# Side-chain swaps in a nanobody designed against bacterial 6-phospho-beta-glucosidase

Target sequence: MSQKLKVVTIGGGSSYTPELLEGFIKRYHELPVSELWLVDVEGGKAKLDIIFDLCQRMIDNAGVPMKLYKTLDRREALKDADFVTTQLRVGQLPARELDERIH

Starting nanobody (VHH) sequence: QVQLVESGGGLVQPGGSLRLSCAASRSLSSFLSMGWYRQAPGKERESVASHFVRGKTAYADSVKGRFTISRDNAKNTVYLQMNSLKPEDTAVYYCTTISASSLDESWGQGTQVTVSS

Structure prediction before any mutation:
């Protein structure tokens, strides 16, 4: 497969982001996510940095050619994004929505 | 559970054409990826064509320029137009999807394509 996909995760400093990443890693050969952007706000920066370091180690261990990015600048992240996920907090379990379901 | 039903396979002479259909039990907007794999006897499954979000597509090198993947959202159906068929294209063709909400993979039962003179 020669296609490359860019995914942006709004609220990427979530403790649920590693689980999402595992899903993309597992499906890499079928869904080649070459760029993953973790986006958060200033108030979430400390957790974003921790989650980013964990996710980078997961990508390195898996050996997939996925580049991981973190930013507080949503506009930078969303440029040319193929799909966008959000981490919504509902009760005790997180709810995930993919914003690219607008078709 | 997503149900995927392939149709349109059959016997065709070299140089001929076939169009495969895959009817899905859910809206196609619920998938990040919709695609076709094939498996010839004694060989491993290989990806043939994929349709991603935002109209992005990918093809195996062996089918580029001959096969075209497309979809009809109103019918929840993905198509594979196969032109200039060769004996090497003989295989069982499977429709596959990756769910947008769970990243689960689903497979159809397959449809046989045989290219023979």
């Amino acid at each position: 497969m020669s296609q490359k996909l860019k995914v942006v995760t709004i609220g990427g400093g979530s403790s649920y982001t590693p689980e999402l990443l595992e899903g993309f890693i597992k499906r890499y050969h079928e869904l080649p996510v070459s760029e993953l952007w973790l986006v958060d706000v200033e108030g979430g920066k400390a957790k974003l940095d921790i989650i980013f370091d964990l996710c980078q180690r997961m990508i390195d261990n898996a050996g997939v050619p996925m580049k991981l990015y973190k930013t507080l600048d949503r506009r930078e992240a969303l440029k040319d994004a193929d799909f966008v996920t959000t981490q919504l907090r509902v009760g005790q379990l997180p709810a995930r929505e993919l914003d690219e379901r607008i078709h | 559970q997503v149900q995927l039903v392939e149709s349109g396979g059959g016997l065709v002479q070299p140089g001929g054409s076939l169009r495969l259909s895959c009817a899905a039990s859910r809206s196609l907007s619920s998938f990040l990826s919709m695609g076709w794999y094939r498996q010839a006897p004694g060989k491993e499954r290989e990806s043939v064509a994929s349709h991603f979000v935002r109209g992005k597509t990918a093809y195996a090198d062996s089918v580029k320029g001959r096969f075209t993947i497309s979809r009809d959202n109103a019918k929840n159906t993905v198509y594979l137009q196969m032109n200039s068929l060769k004996p090497e294209d003989t295989a069982v063709y499977y429709c596959t999807t990756i769910s947008a909400s769970s990243l689960d993979e689903s497979w159809g039962q397959g449809t046989q394509v045989t290219v023979s003179s």

The target was a bacterial 6-phospho-beta-glucosidase, of which this sequence may be a single domain. The site combined helical residues, including Gly23, Phe24, Arg27 and Glu30, with Leu5 on a strand and the loop residues Met1 to Lys4, Leu31, Pro32, Asp82 and Phe83. The starting nanobody placed CDR1 against target Leu31 and Phe83, CDR2 mainly along the N-terminal segment and Asp82, and CDR3 against the helical residues. Both chains are numbered sequentially, without an antibody numbering scheme.

All structures and changes in binding were predicted by computation, and none was measured. Each mutant was made from and compared with the working design, the best one up to that point.

1. S101T was predicted to be tolerated, with essentially no change. Neither serine nor threonine at this CDR3 position kept a lasting contact with the target, so the added methyl group probably had little to act on. Ser101 was retained.

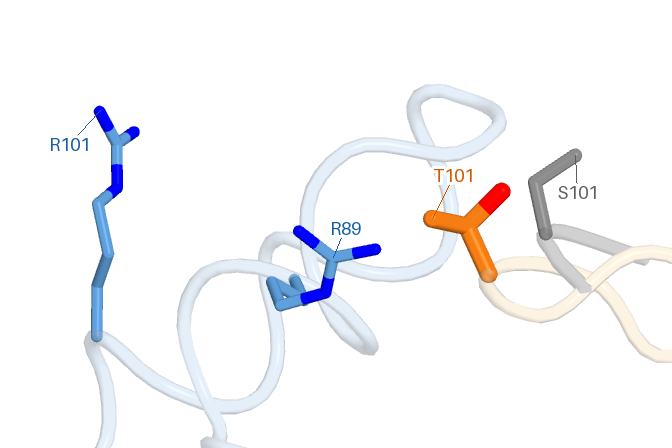
S101T is shown with target Arg89 and Arg101, with the old side chain in gray, the new one in orange and target residues in blue. In every panel, a dashed line is a polar contact in that particular model; the discussion ignores those that don't recur across predictions.

2. K56L was strongly disfavored by the calculation. Lys56 of CDR2 had rested against target Gln3 and Asp82, formed a salt bridge with Asp82 and donated a hydrogen bond to the Lys4 backbone. A leucine side chain can make neither polar interaction, which may be why the mutant could not be placed reliably on the target. The swap was dropped.

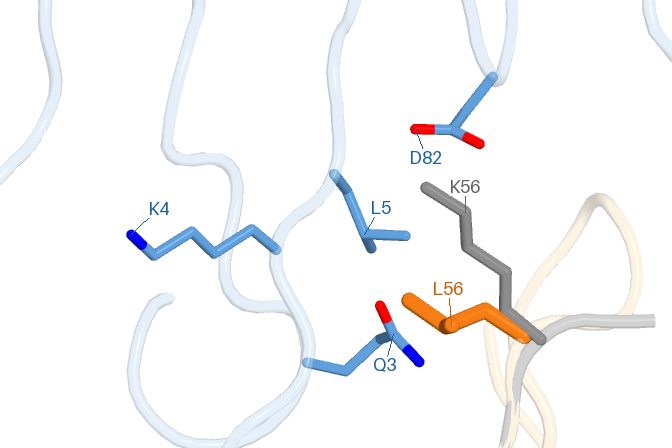
K56L is laid onto the earlier design's pose, beside target Gln3, Lys4, Leu5 and Asp82.

3. L32W+E105D was expected to be a weaker binder and was set aside. Leu32 of CDR1 had lain against target Leu31 and Phe83, while Glu105 of CDR3 had paired with target Arg27, close to the like charge of Glu30. The mutant's binding mode was uncertain. Tryptophan may have been too bulky, or aspartate too short for the salt bridge, but the two effects were not separated.

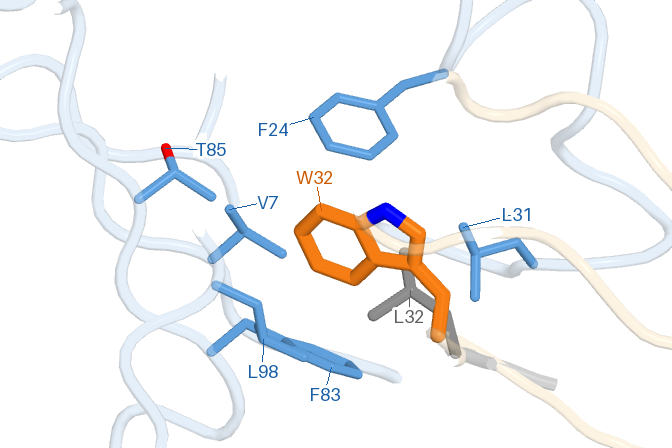
L32W is shown with target residues including Phe24, Leu31 and Phe83.

4. The calculation disfavored V53S. Val53 of CDR2 had leaned on target Asp82, and no dependable arrangement was found with serine. Although a hydroxyl might seem a good partner for aspartate, the result suggested that valine's nonpolar bulk was more useful here. Valine stayed.

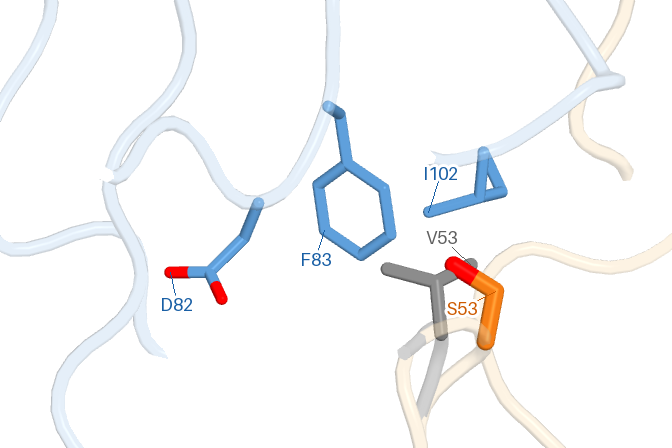
V53S is shown with target Asp82, Phe83 and Ile102.

5. K56R was predicted to be highly damaging and was rejected. Arginine preserved the positive charge, yet the complex was no longer well defined. Charge alone therefore seemed insufficient: the compact ammonium group of binder Lys56 had reached both target Asp82 and the Lys4 backbone, a geometry that a broad, flat guanidinium group may not reproduce.

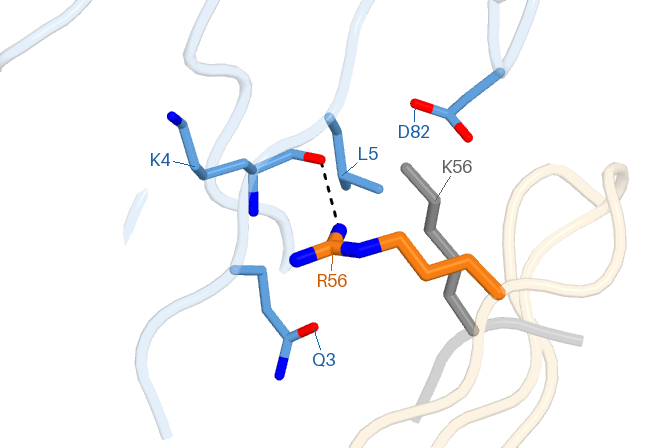
K56R is shown with target Gln3, Lys4, Leu5 and Asp82.

6. S33Q was favored by the calculation and entered the working design. Like the serine before it, Gln33 of CDR1 only grazed target Glu30 and Leu31, so the local contacts did not explain the gain. Elsewhere, binder Arg54 acquired a hydrogen bond to the backbone of target Asp80, which may have contributed.

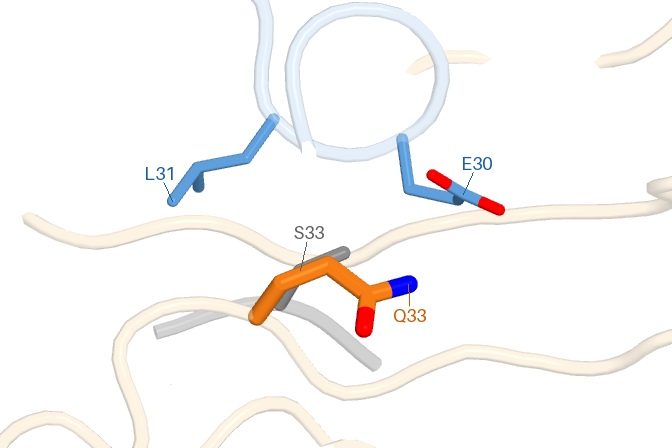
S33Q is shown with target Glu30 and Leu31.

7. L103E was expected to be a much weaker binder. Leu103 of CDR3 had covered target Gly23 and Phe24 while its backbone hydrogen-bonded to Arg27. With glutamate, the nanobody had no clear placement. Glycine leaves room on a helix for a partner's side chain, and burying a charge there beside an aromatic ring was probably costly. Leucine was kept.

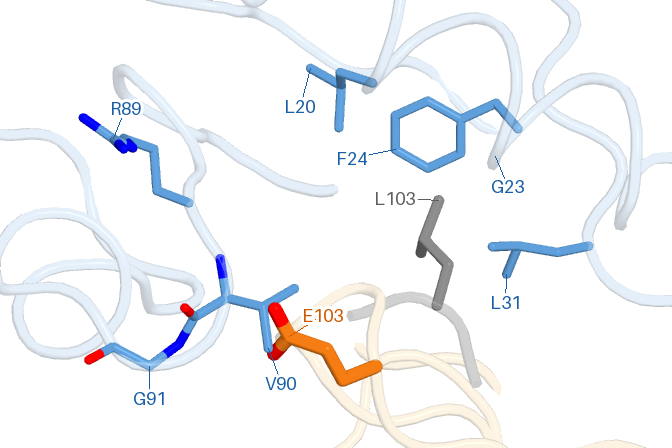
L103E is laid onto the earlier design's pose, among target residues including Leu20, Gly23, Phe24 and Leu31.

8. A58W+Y59L was strongly disfavored by the calculation and was not carried forward. In CDR2, Ala58 had sat against target Met1, which Tyr59 only brushed. The mutant gave no trustworthy model of the complex. Crowding by tryptophan in the space of a methyl group was a plausible cause, although a contribution from Y59L could not be excluded.

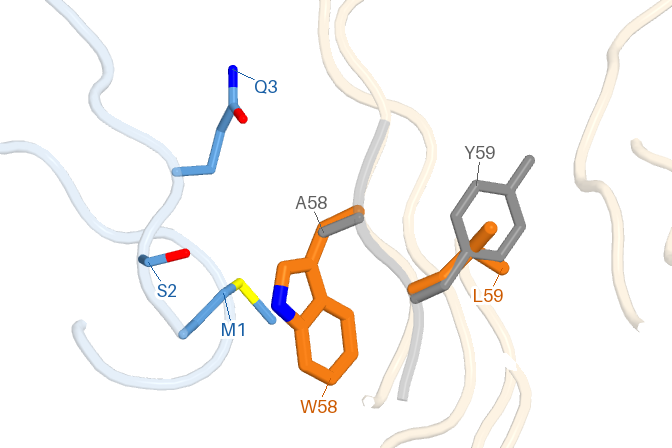
A58W+Y59L is shown with target Met1, Ser2 and Gln3.

9. K56H was predicted to be severely damaging, and the mutant's position on the target was unresolved. Histidine is shorter than lysine and mostly uncharged at neutral pH, making it a poor link between target Asp82 and the Lys4 backbone. Together with the leucine and arginine mutants, this suggested that both the charge and the shape of binder Lys56 mattered. Lysine remained.

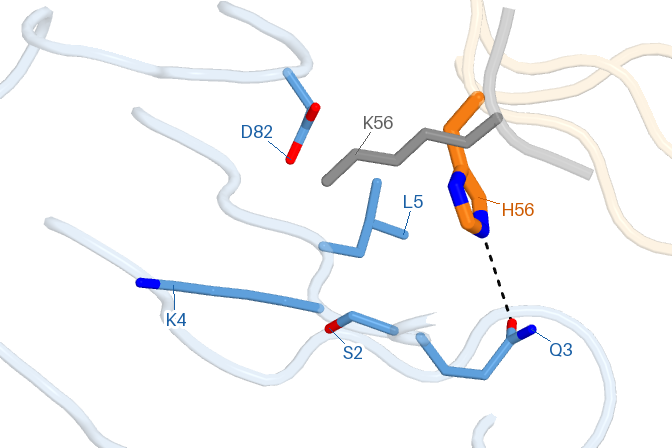
K56H is shown with target Ser2, Gln3, Lys4, Leu5 and Asp82.

10. Y59S+E105L was predicted to be advantageous, and both swaps were adopted. Binder Ser59 lost the tyrosine's marginal contact with target Met1. Binder Leu105 gave up the salt bridge to target Arg27 and instead lay against Arg27 and Glu30. Charged side chains have nonpolar stems that leucine can cover, and relief of the repulsion from Glu30 may have outweighed the lost ion pair. Neither swap was tested alone, so the credit could not be assigned.

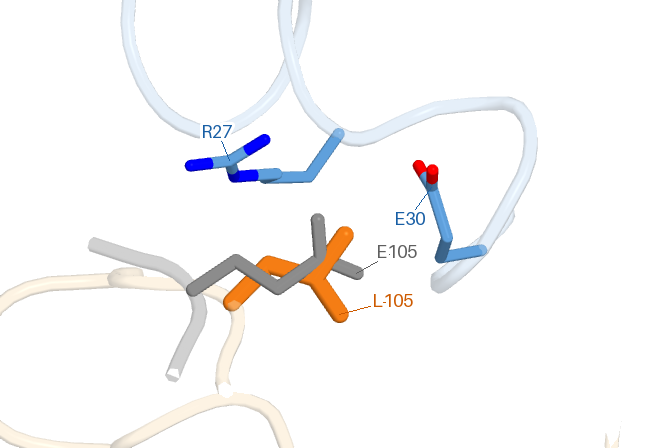
E105L is shown with target Arg27 and Glu30.

11. The calculation strongly disfavored L32N. In the working design, Leu32 nestled among target Phe24, Leu31 and Phe83, whereas the mutant could not be positioned with confidence. Asparagine is close to leucine in size, so the likely problem was a polar amide facing a hydrophobic patch. The swap was discarded.

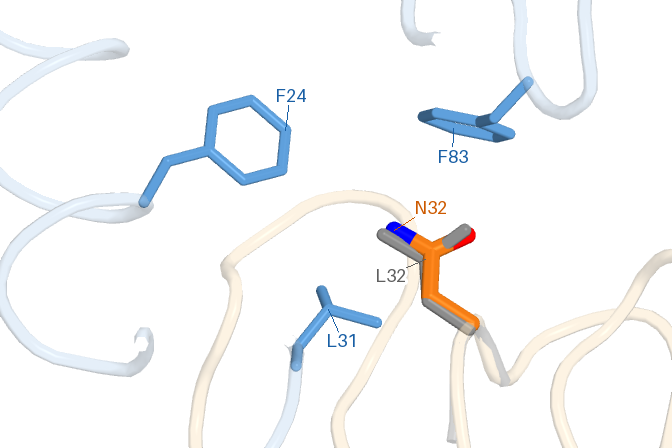
L32N is laid onto the earlier design's pose, beside target Phe24, Leu31 and Phe83.

12. R54S was expected to be a stronger binder and became the working design. Arg54 of CDR2 had formed a salt bridge with target Asp82 and a hydrogen bond to the Asp80 backbone. Ser54 stayed against Asp82 and hydrogen-bonded to it, and the nanobody shifted. Framework Tyr37 gained a hydrogen bond to target Glu30, binder Val53 moved from target Asp82 to Phe83, and binder Ile98 lost contact with target Leu31. The smaller side chain may have allowed a better overall seating that was worth more than the salt bridge.

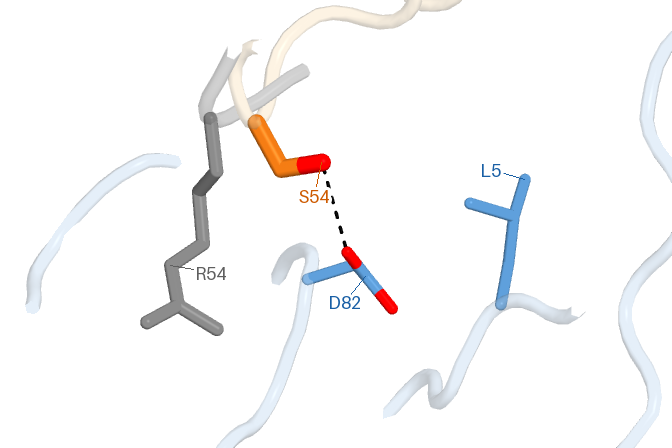
R54S is shown with target Leu5 and Asp82, with the old binder laid onto the new pose.

13. F52A+A100Y was predicted to be very damaging and was rejected. Phe52 of CDR2 had spanned target Gln3, Leu5, Leu31 and Pro32, while Ala100 of CDR3 had no persistent partner. No reliable complex emerged for the mutant. Removal of the aromatic ring was the more obvious explanation, but it was not isolated from the added tyrosine.

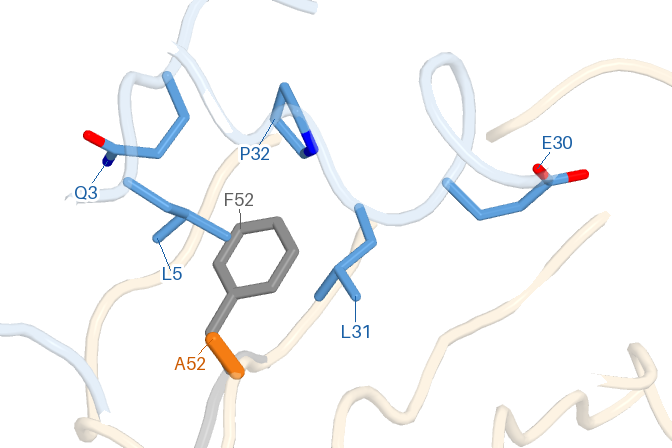
F52A is laid onto the earlier design's pose, beside target Gln3, Leu5, Glu30, Leu31 and Pro32.

14. V53E+A58Y was expected to be a far weaker binder, and the working design was unchanged. Binder Val53 had contacted target Phe83, and binder Ala58 had fitted against target Met1 and Gln3. The mutant's contacts could not be established. Either swap could have been responsible: glutamate brought a negative charge toward Phe83 and the acidic Asp82, and tyrosine again put a large ring in place of a methyl group.

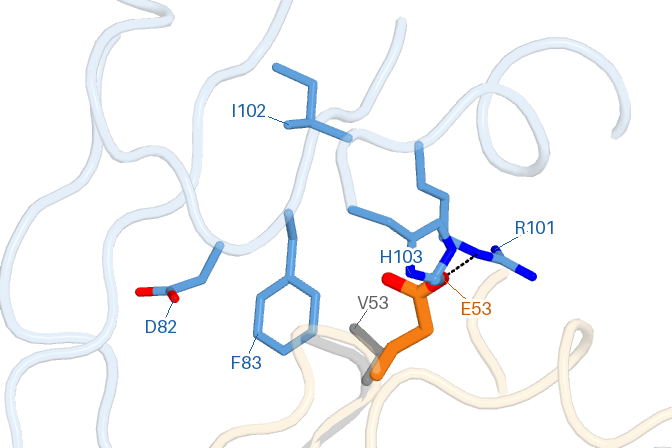
V53E is shown with target residues including Asp82 and Phe83.

15. The calculation favored F52Y+V53I, and both swaps were carried forward. Binder Tyr52 kept the ring's contacts with target Gln3, Leu5, Leu31 and Pro32, and binder Ile53 stayed on target Phe83. Binder Ile98 also regained target Leu31. Slightly larger side chains of similar character may have filled the interface better, though their separate contributions were unknown.

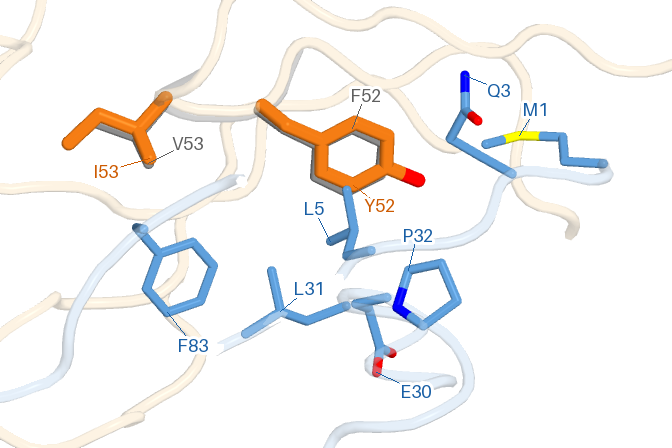
F52Y+V53I is shown with target residues including Gln3, Leu5, Leu31, Pro32 and Phe83.

16. Q33L was predicted to be highly damaging. Binder Gln33 by now rested against target Glu30, whereas leucine contacted target Leu31 instead. The hydrogen bond from binder Tyr37 to Glu30 disappeared, and a gained contact between binder Ala58 and target Gln3 evidently did not compensate. Glutamine may have helped maintain a polar environment around the Glu30 carboxylate, and it was retained.

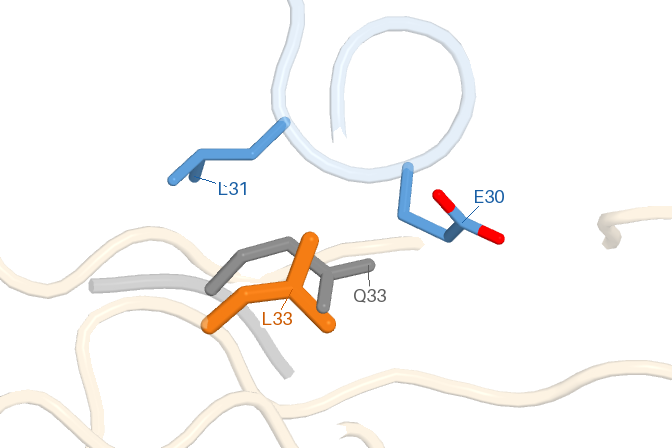
Q33L is shown with target Glu30 and Leu31.

The best design overall was mutant 15, which carried S33Q+F52Y+V53I+R54S+Y59S+E105L. It was expected to be a much stronger binder than the starting nanobody, and its interface was modelled with confidence.

Final sequence: QVQLVESGGGLVQPGGSLRLSCAASRSLSSFLQMGWYRQAPGKERESVASHYISGKTASADSVKGRFTISRDNAKNTVYLQMNSLKPEDTAVYYCTTISASSLDLSWGQGTQVTVSS

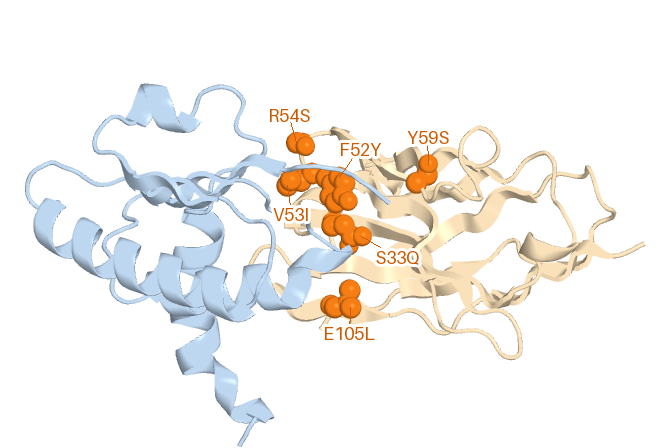
The final complex is shown with the target in pale blue, the binder in pale orange and the side chains that differ from the start as orange spheres.

Against this target, the predictions favored a binder that covered the nonpolar patches with closely fitting side chains. Binder Leu32 met target Leu31 and Phe83, and binder Leu103 met target Gly23, Phe24 and Leu88. An aromatic ring at binder position 52 lay across target Gln3, Leu5, Leu31 and Pro32, with a branched aliphatic residue at 53 on target Phe83. The favored designs also had leucine at 105, over target Arg27 and Glu30, and a small residue at 58, beside target Met1. The evidence for positions 52, 58 and 105 came only from paired swaps.

The predictions also favored particular polar partners for the target's acidic residues. Target Asp82 was best served by binder Lys56, for which no tested substitute was tolerated, together with the small hydroxyl side chain of Ser54. Target Glu30 was met by binder Gln33 and a hydrogen bond from Tyr37, which was never varied. The changes predicted to be worth avoiding in the binder were replacement of Lys56, polar or charged side chains at 32, 53 or 103, and leucine at 33, along with, less certainly, large rings at 32 or 58 and loss of the ring at 52.